# Fitting an antibody to an acidic site with exposed hydrophobic side chains

A surface that mixes carboxylates with exposed hydrophobic groups poses a chemical problem: a binder must cover the greasy parts without stripping water from charges it cannot pair. The DUF7661 domain-containing protein from Burkholderiales presents such a site, along a loop and the neighbouring helix. All structures and outcomes here are predictions, and none rests on a binding measurement.

Target sequence: MTTHRFDVFGRQILIERMQDRWVPFYPGTDGKRRPAHFVIPDFLEADELSQYLGDLFHESATPDNGDVRRLDLPEPD

Starting antibody Fv: VH: QVQLQQPGAELVKPGASVKLSCKASGYTFSRDIMHWVKQRPGRGLEWIGRIKVKKDKIKYNEKFKSKATLTVDKPSSTAYMQLSSLTSEDSAVYYCARNTLRFFGAFDYWGQGTTLTVSS VL: QAVVTQESALTTSPGETVTLTCRSSTGAEILIPGINWVQEKPDHLFTGLIGGMFHRAPGVPARFSGSLIGDKAALTITGAQTEDEAIYFCALWGYGPHVFGGGTKLTVL

The predicted pose of the binder on its target:
């Protein structure tokens, strides 16, 4: 199972594909995830998520933190 | 300049099929999504479905799943909607509308609509 | 399936601020950014105004803005103009089909 992890202008967002939906989460300090209450179109491919998140949260961009970055997550299950 | 060109009118008989076209220009057709919308007299809008052009990924409103078939012809930058087994309930104006992947530009540009009249 | 409700008609005057609203009447949650706003002018002239609840489409005047107020999506016209007389539709989207509201006829007198 693959968890897509992003740094969105300083906030981490986790995204999983569940059936035919993209389900977003915020990581918690206790190691538990909380559901995020925004929607991601089901027609997006995994490599289109960064652009979507950048557009969704563009007001949080700054000159020194203006890109959405994919994060590597070594997470064996 | 983005344009979506649709024929202005179609007159067809009950029981027939019709294939409505939407010719796109002024943008990269293969990177975007095309929606189809039905407008009945009295100003209501119904979403019929959409096609993500690059991978032919289609989603229908369940109400229209047995009525409408969406296709694209990428070389001509043309989207099509075929309507089958026409009845008077299918008389309406039908629009194509663009959805980009940037800034949730769903429905940013519309065709002028095709008025479909189903009459004996 | 959500049912989307809008005011059927509103009247305003040039220079006034008017707010149109859009809500789900079946209790389905409106999720960010799952609202688009479109304008219909005479002879079936449709243009997109607001995408993703908040984002003006290119070329849309700055007097148009989108917001979320409680459980309602809102389209605000700050300083209405006579050319803003039109029908305004919201469209709810999320994980299901797009659902249009019934449209609000805005009259500017």
């Amino acid at each position: 199972m693959t968890t897509h992890r992003f740094d969105v202008f300083g906030r981490q967002i986790l995204i999983e594909r569940m059936q035919d939906r993209w389900v977003p989460f915020y990581p918690g300090t206790d190691g538990k995830r909380r559901p995020a209450h925004f929607v991601i179109p089901d027609f997006l491919e995994a490599d289109e998520l960064s652009q979507y998140l950048g557009d969704l949260f563009h007001e949080s961009a700054t000159p020194d933190n203006g890109d959405v970055r994919r994060l590597d997550l070594p997470e064996p299950d | 300049q983005v344009q979506l060109q649709q024929p202005g009118a179609e007159l067809v008989k009950p029981g027939a099929s019709v294939k409505l076209s939407c010719k796109a220009s002024g943008y990269t057709f293969s990177r975007d999504i095309m929606h189809w919308v039905k407008q009945r007299p009295g100003r209501g809008l119904e979403w019929i479905g959409r096609i993500k052009v690059k991978k032919d990924k289609i989603k229908y409103n369940e109400k229209f799943k047995s009525k409408a078939t969406l296709t694209v012809d990428k070389p001509s930058s043309t989207a099509y909607m075929q309507l089958s087994s026409l009845t008077s309930e299918d008389s309406a104006v039908y629009y194509c509308a663009r959805n980009t992947l940037r800034f949730f530009g769903a429905f940013d540009y519309w065709g002028q609509g095709t008025t479909l009249t189903v009459s004996s | 399936q959500a049912v989307v409700t809008q005011e059927s008609a509103l009247t305003t005057s040039p220079g006034e601020t008017v707010t149109l609203t859009c809500r789900s009447s079946t209790g389905a949650e409106i999720l960010i950014p799952g609202i688009n706003w479109v304008q219909e002018k005479p002879d079936h002239l449709f243009t997109g105004l607001i995408g993703g609840m908040f984002h003006r489409a290119p070329g849309v005047p700055a007097r148009f803005s989108g917001s979320l107020i409680g459980d309602k999506a809102a389209l605000t016209i700050t300083g209405a103009q006579t050319e803003d007389e039109a029908i305004y539709f919201c469209a709810l989207w999320g994980y299901g089909p797009h659902v249009f509201g019934g449209g609000t006829k805005l009259t500017v007198l």

Antibody residues are marked HC (heavy chain) or LC (light chain) and numbered sequentially along each chain; unmarked residues belong to the target. Each mutant is compared with the template, the best design so far.

## CDR-L1, CDR-H3 and their neighbours

The first replacement is LC Pro33 to Asn, where the proline rests against target Val39 and Leu56. The mutant is less likely to bind, by the model. Asn keeps those contacts, reaches Phe38 and hydrogen-bonds to Tyr52 and the Val39 backbone. However, LC Ile32 shifts its backbone hydrogen bond from Val39 to His37, and HC Phe103 stops packing on Asp55. In this setting, the rearrangement may cost more than the new bonds return.

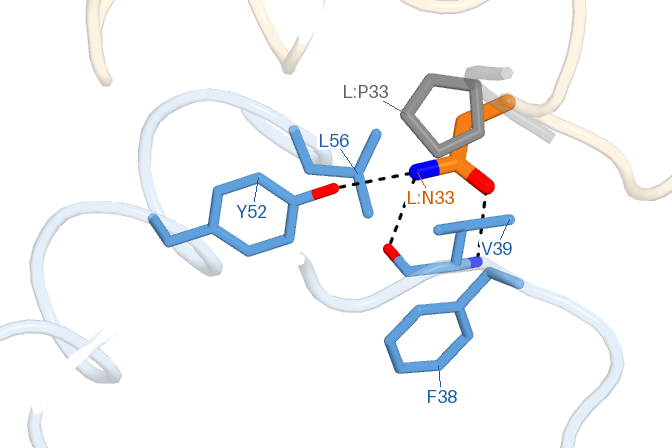
LC Pro33 to Asn, with the old side chain in gray, the new one in orange and target Phe38, Val39, Tyr52 and Leu56 in blue. In every panel, a dashed line is a polar contact in that particular model; a bond that most other predictions lack is treated as absent in the text.

HC Phe103 lies against target Asp55 and hydrogen-bonds to it through the backbone. Changing HC Phe103 to Ala is expected to enhance affinity, and the mutant becomes the template. Ala preserves both interactions and adds packing on Tyr52, while HC Leu101 reaches Leu44. A methyl group probably lets the loop settle closer to the helix than the ring does.

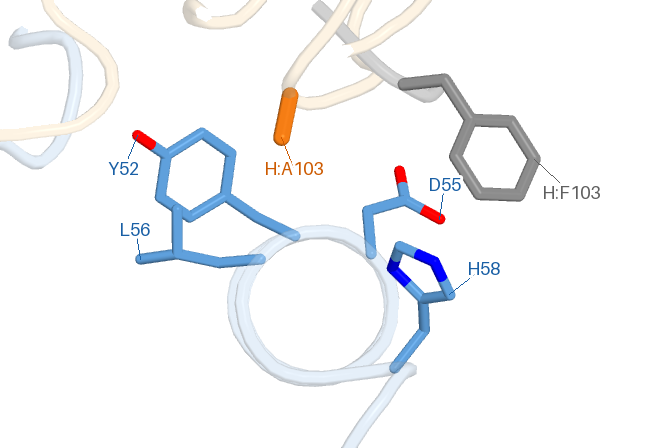
HC Phe103 to Ala beside target Tyr52, Asp55 and Leu56.

The next mutant combines HC Ile33 to Trp, HC Thr100 to Leu, LC Ile32 to Gly and LC Tyr95 to Leu. HC Ile33 packs on target Phe43, which HC Thr100 grazes; LC Ile32 pairs backbones with Val39, and LC Tyr95 leans on Arg21. Binding is far less likely, by the model, and no reliable pose emerges. Crowding around Phe43 or a loosened CDR-L1 could be responsible.

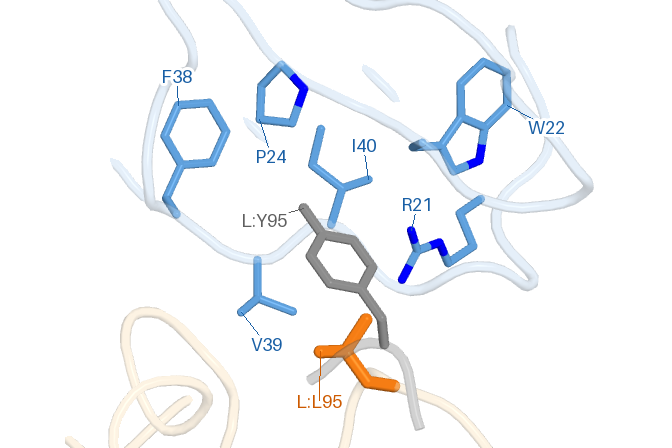
LC Tyr95 to Leu near target Arg21, Phe38 and Val39.

HC Leu101 to Val shortens a side chain that touches target Phe43, Leu44 and Glu48. Predicted affinity is essentially unchanged, so the template stays. Val holds Leu44 and Glu48 but lets go of Phe43. HC Asn99 now packs on that ring and HC Ala103 reaches Leu56, which may compensate.

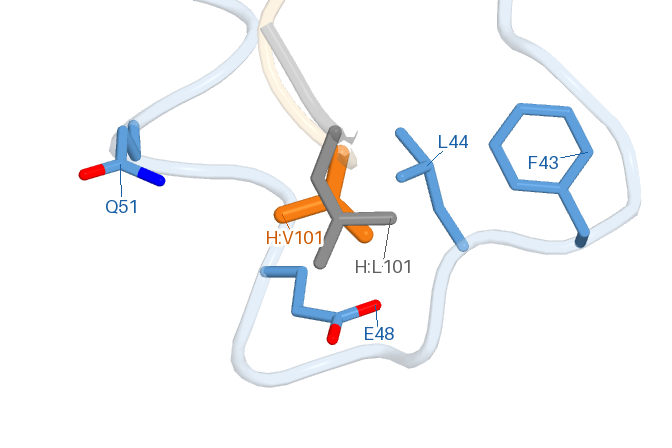
HC Leu101 to Val among target Phe43, Leu44 and Glu48.

HC Ile33 to Trp returns alongside HC Lys57 to Asn, HC Leu101 to Thr and LC Gly94 to Phe. Besides the packing around target Phe43, this affects HC Lys57, which pairs with Glu45 near the like-charged Arg17, and LC Gly94, which brushes Val39. The set is expected to reduce affinity sharply. The model finds no dependable placement, so added bulk and lost charge remain only possible causes.

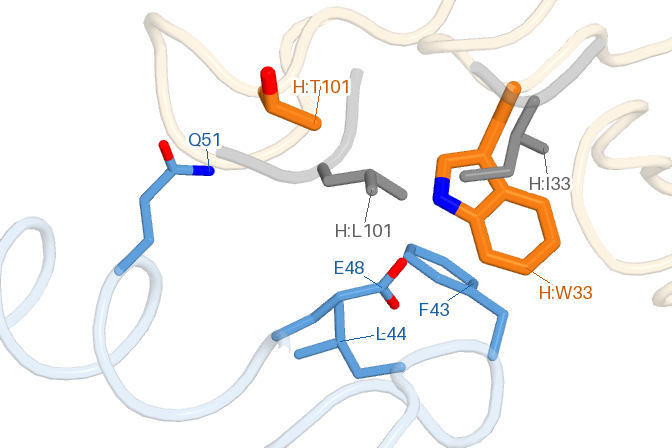
HC Leu101 to Thr and HC Ile33 to Trp, overlaid on the template's pose near target Phe43, Leu44 and Glu48.

Another mutant carries HC Asn99 to Thr, LC Leu31 to Thr, LC Gly94 to Leu and LC Tyr95 to Gly. HC Asn99 and LC Gly94 skim target Phe43 and Val39 respectively, LC Leu31 covers His37 and Val39, and LC Tyr95 meets Arg21. By the model, it is much less likely to bind. LC Thr31 and LC Gly95 hydrogen-bond to the backbones of His37 and Asp42, but HC Thr99 has no stable contact and HC Leu101 leaves Leu44 and Glu48. The new bonds apparently cannot make up for the lost packing.

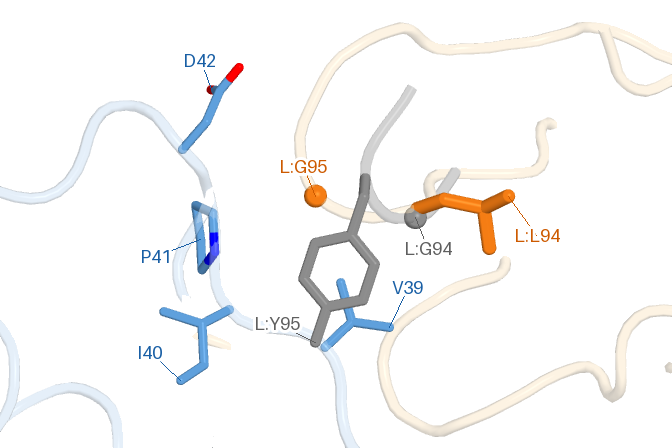
LC Tyr95 to Gly and LC Gly94 to Leu near target Val39, Pro41 and Asp42, with the template overlaid on the new pose.

## Along the target loop from His37 to Glu45

HC Lys52 to Arg, HC Leu101 to Ile, LC Pro33 to Asn and LC Gly96 to Asn are tried together. HC Lys52 packs on target Phe43, bonds to its backbone and pairs with Glu48. HC Leu101 touches Phe43, Leu44 and Glu48, LC Pro33 touches Val39 and Leu56, and LC Gly96 has no regular partner. This combination is expected to enhance affinity, and all four replacements enter the template.

HC Arg52 keeps the lysine's interactions, and HC Ile101 holds Leu44 and Glu48 while HC Asn99 takes over at Phe43. LC Asn33 again reaches Phe38 and bonds to Tyr52 and the Val39 backbone, displacing the LC Ile32 bond; LC Asn96 stays clear of the target. HC Lys59 gains a salt bridge with Asp20, and HC Ala103 reaches Leu56. No single replacement can take the credit. Since LC Asn33 fared worse alone in the starting design, its value may depend on its surroundings.

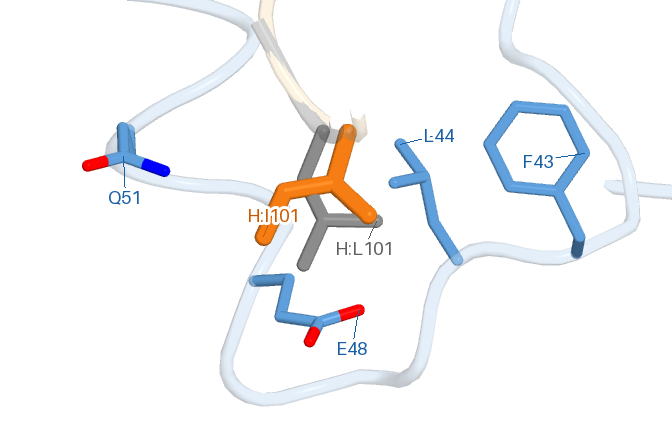
HC Leu101 to Ile beside target Phe43, Leu44 and Glu48.

LC Leu31, now spanning target His37, Phe38 and Val39, is tested alone with LC Leu31 to Thr. The mutant is about as likely to bind, by the model, and is not adopted. Thr loses Phe38 but keeps the other contacts, suggesting that this position does not need leucine's full reach.

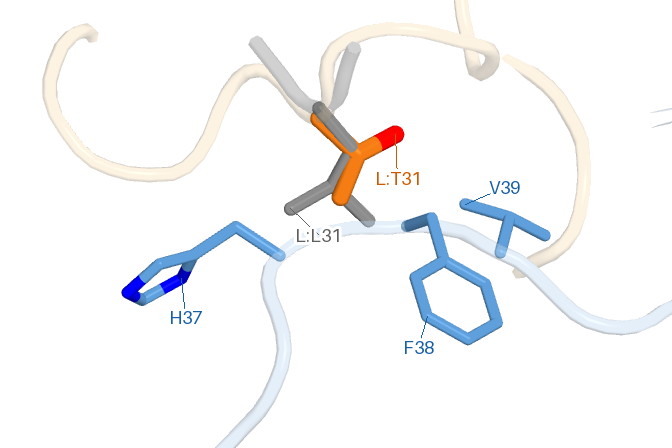
LC Leu31 to Thr against target His37, Phe38 and Val39.

HC Ile33 to Lys and HC Phe104 to Met are joined by LC Glu29 to Leu and LC Leu31 to Phe. HC Ile33 sits on target Phe43 and HC Phe104 on Asp55 and Leu56, while LC Glu29 grazes His37 and LC Leu31 covers His37 through Val39. A large drop in affinity is expected, with no convincing pose. Burying a lysine against Phe43 could be costly, though its effect is not isolated.

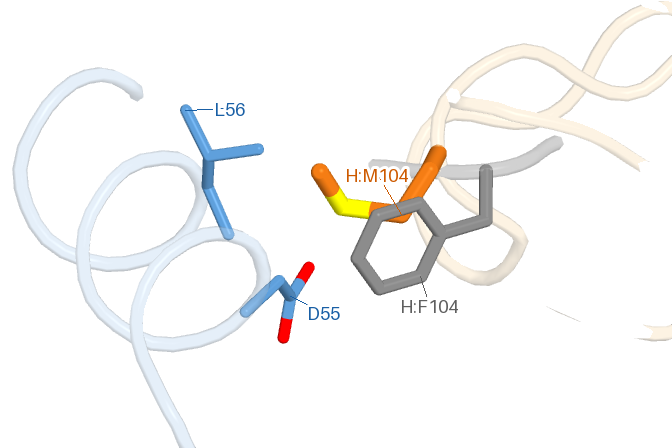
HC Phe104 to Met, overlaid on the template's pose at target Asp55 and Leu56.

HC Gly105 to Ile alters a CDR-H3 residue with no lasting target contact. The model makes this mutant far less likely to bind. Ile finds no partner either, and although HC Ile101 gains Phe43, packing is lost between HC Lys55 and Glu45, HC Asn99 and Phe43, and HC Ala103 and Tyr52. Glycine probably allows a loop shape that a branched side chain cannot fit.

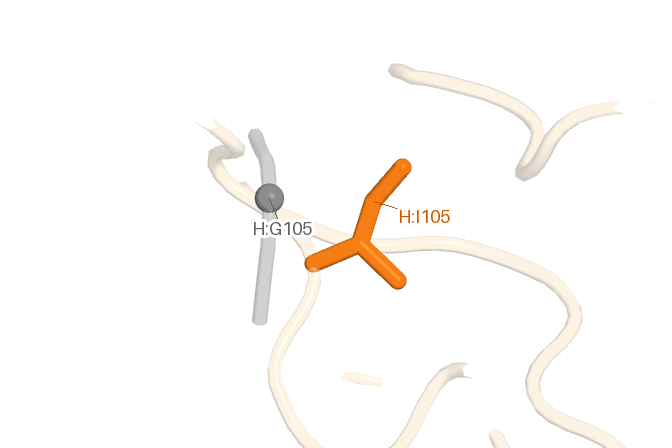
HC Gly105 to Ile, with no target residue close enough to be drawn.

## The charged CDR-H2 face and the loops beside it

The next replacements are HC Arg52 to Ile, HC Lys57 to Val, LC Ile32 to Thr and LC Trp93 to Val. The two basic residues pair with target Glu48 and Glu45. LC Ile32 bonds to the His37 backbone and packs on Phe38, and LC Trp93 covers Val39 and Pro41. Together they are expected to reduce affinity greatly. No pose can be trusted, but removing salt bridges and a broad aromatic surface at once is a plausible cause.

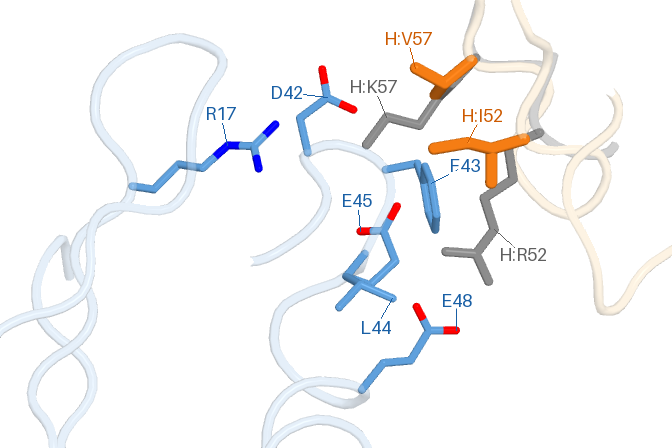
HC Arg52 to Ile and HC Lys57 to Val, overlaid on the template's pose near target Arg17, Phe43, Glu45 and Glu48.

HC Ile33 to Arg, HC Lys59 to Tyr, LC Asn33 to Trp and LC Gly34 to Leu follow. HC Ile33 contacts target Phe43, HC Lys59 bridges Asp20 and Asp42, LC Asn33 bonds to Val39 and Tyr52, and LC Gly34 skims Val39. This mutant is much less likely to bind, by the model, which cannot place it with confidence. CDR-L1 may lack room for the larger side chains, and Tyr cannot replace the lysine's charge.

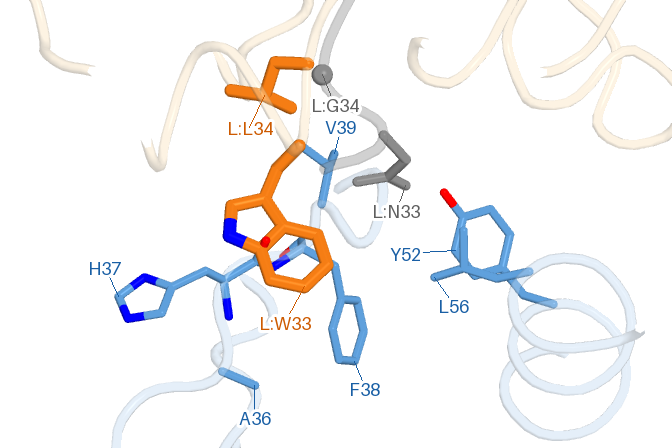
LC Asn33 to Trp and LC Gly34 to Leu, overlaid on the template's pose near target Phe38, Val39, Tyr52 and Leu56.

HC Arg50 pairs with target Asp42 and lies on Phe43. HC Arg50 to Ser is combined with HC Thr100 to Leu, HC Ile101 to Phe and LC Gly34 to Glu, at positions that graze Phe43, pack on Leu44 and Glu48, and graze Val39, respectively. Expected affinity falls steeply. HC Phe101 adds Phe43 and LC Glu34 packs on Val39, but HC Ser50 and HC Leu100 make no steady contact. HC Asn99 also loses Phe43, HC Arg102 loses Gln51 and LC Asn33 loses Phe38. The missing salt bridge and disturbed packing probably outweigh the gains.

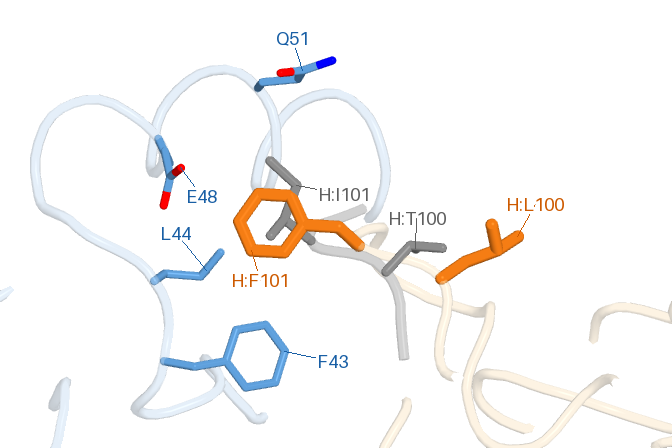
HC Ile101 to Phe and HC Thr100 to Leu near target Phe43, Leu44 and Glu48.

## Around target Phe43 and the helix

HC Thr100 to Asp changes a residue that only brushes target Phe43. Binding becomes far less likely, by the model. Asp has no stable target contact, and while HC Ile101 gains Phe43, HC Ala103 loses Tyr52 and Asp55, including its backbone hydrogen bond. The threonine may support the shape of CDR-H3, and a carboxylate could also be unwelcome near this acidic site.

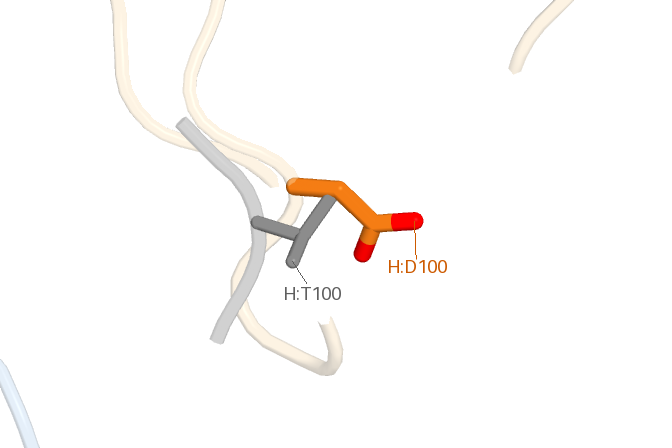
HC Thr100 to Asp, with no target residue near enough to be shown.

HC Ile33 to Thr and HC Thr100 to Leu, both bordering target Phe43, come with HC Arg102 to Leu and LC Asn33 to Leu. HC Arg102 packs on Gln51 and pairs with Asp55, while LC Asn33 bonds to Val39 and Tyr52. The mutant is expected to reduce affinity severely and has no credible pose. Leucine side chains cannot supply those polar interactions, which may contribute.

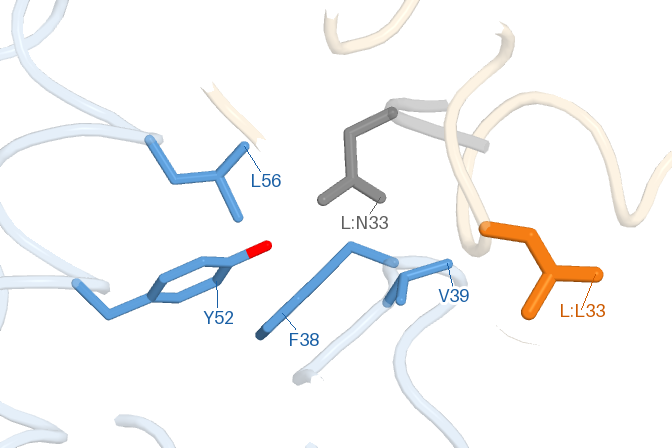
LC Asn33 to Leu, overlaid on the template's pose among target Phe38, Val39, Tyr52 and Leu56.

HC Arg50 to Gly, HC Arg52 to Leu and HC Lys57 to Glu replace the partners of target Asp42, Glu48 and Glu45, and LC Glu29 to Asp shortens a residue skimming His37. By the model, the result is far less likely to bind, and its placement is unresolved. Turning a basic face acidic probably exchanges attraction for repulsion.

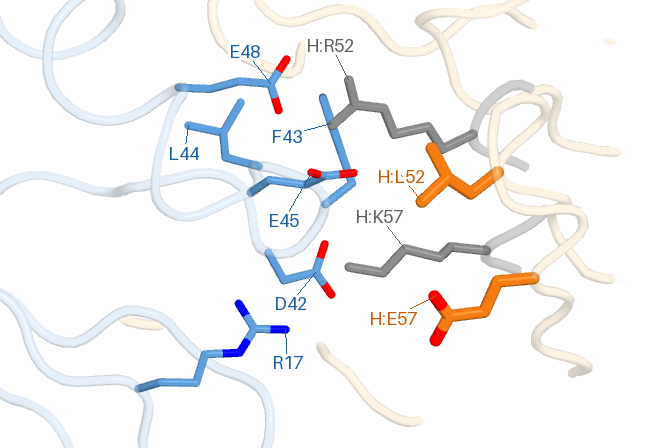
HC Arg52 to Leu and HC Lys57 to Glu near target Arg17, Asp42, Phe43, Glu45 and Glu48.

## The whole interface

The best design carries HC Lys52 to Arg, HC Leu101 to Ile, HC Phe103 to Ala, LC Pro33 to Asn and LC Gly96 to Asn. It is more likely to bind than the starting antibody, by the model, with moderate confidence in the predicted interface.

Final sequence: VH: QVQLQQPGAELVKPGASVKLSCKASGYTFSRDIMHWVKQRPGRGLEWIGRIRVKKDKIKYNEKFKSKATLTVDKPSSTAYMQLSSLTSEDSAVYYCARNTIRAFGAFDYWGQGTTLTVSS VL: QAVVTQESALTTSPGETVTLTCRSSTGAEILINGINWVQEKPDHLFTGLIGGMFHRAPGVPARFSGSLIGDKAALTITGAQTEDEAIYFCALWGYNPHVFGGGTKLTVL

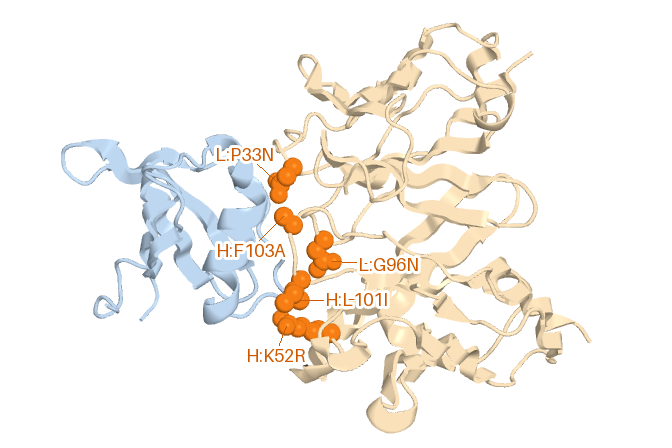
The final complex, with the target in pale blue, the antibody in pale orange and the side chains that differ from the start as orange spheres.

The predictions favor basic side chains facing the target's acids: HC Arg50 and HC Lys59 at Asp42, HC Arg52 at Glu48, HC Lys57 at Glu45 and HC Arg102 at Asp55. They also favor hydrophobic cover, with HC Ile33 on Phe43, an aliphatic residue at HC position 101 on Leu44, HC Phe104 on Leu56 and LC Trp93 on Val39 and Pro41. Much of this evidence comes from combined replacements, so individual contributions are uncertain.

Single replacements give firmer guidance. The model prefers small Ala to Phe at HC position 103, accepts Leu or Thr at LC position 31, and disfavors Asp at HC position 100 and Ile at HC position 105. LC Asn33 offers hydrogen bonds to Val39 and Tyr52, but is favored only in combination. Above all, the predictions argue against stripping positive charge from CDR-H2 or disturbing the residues that appear to hold CDR-H3 against the helix.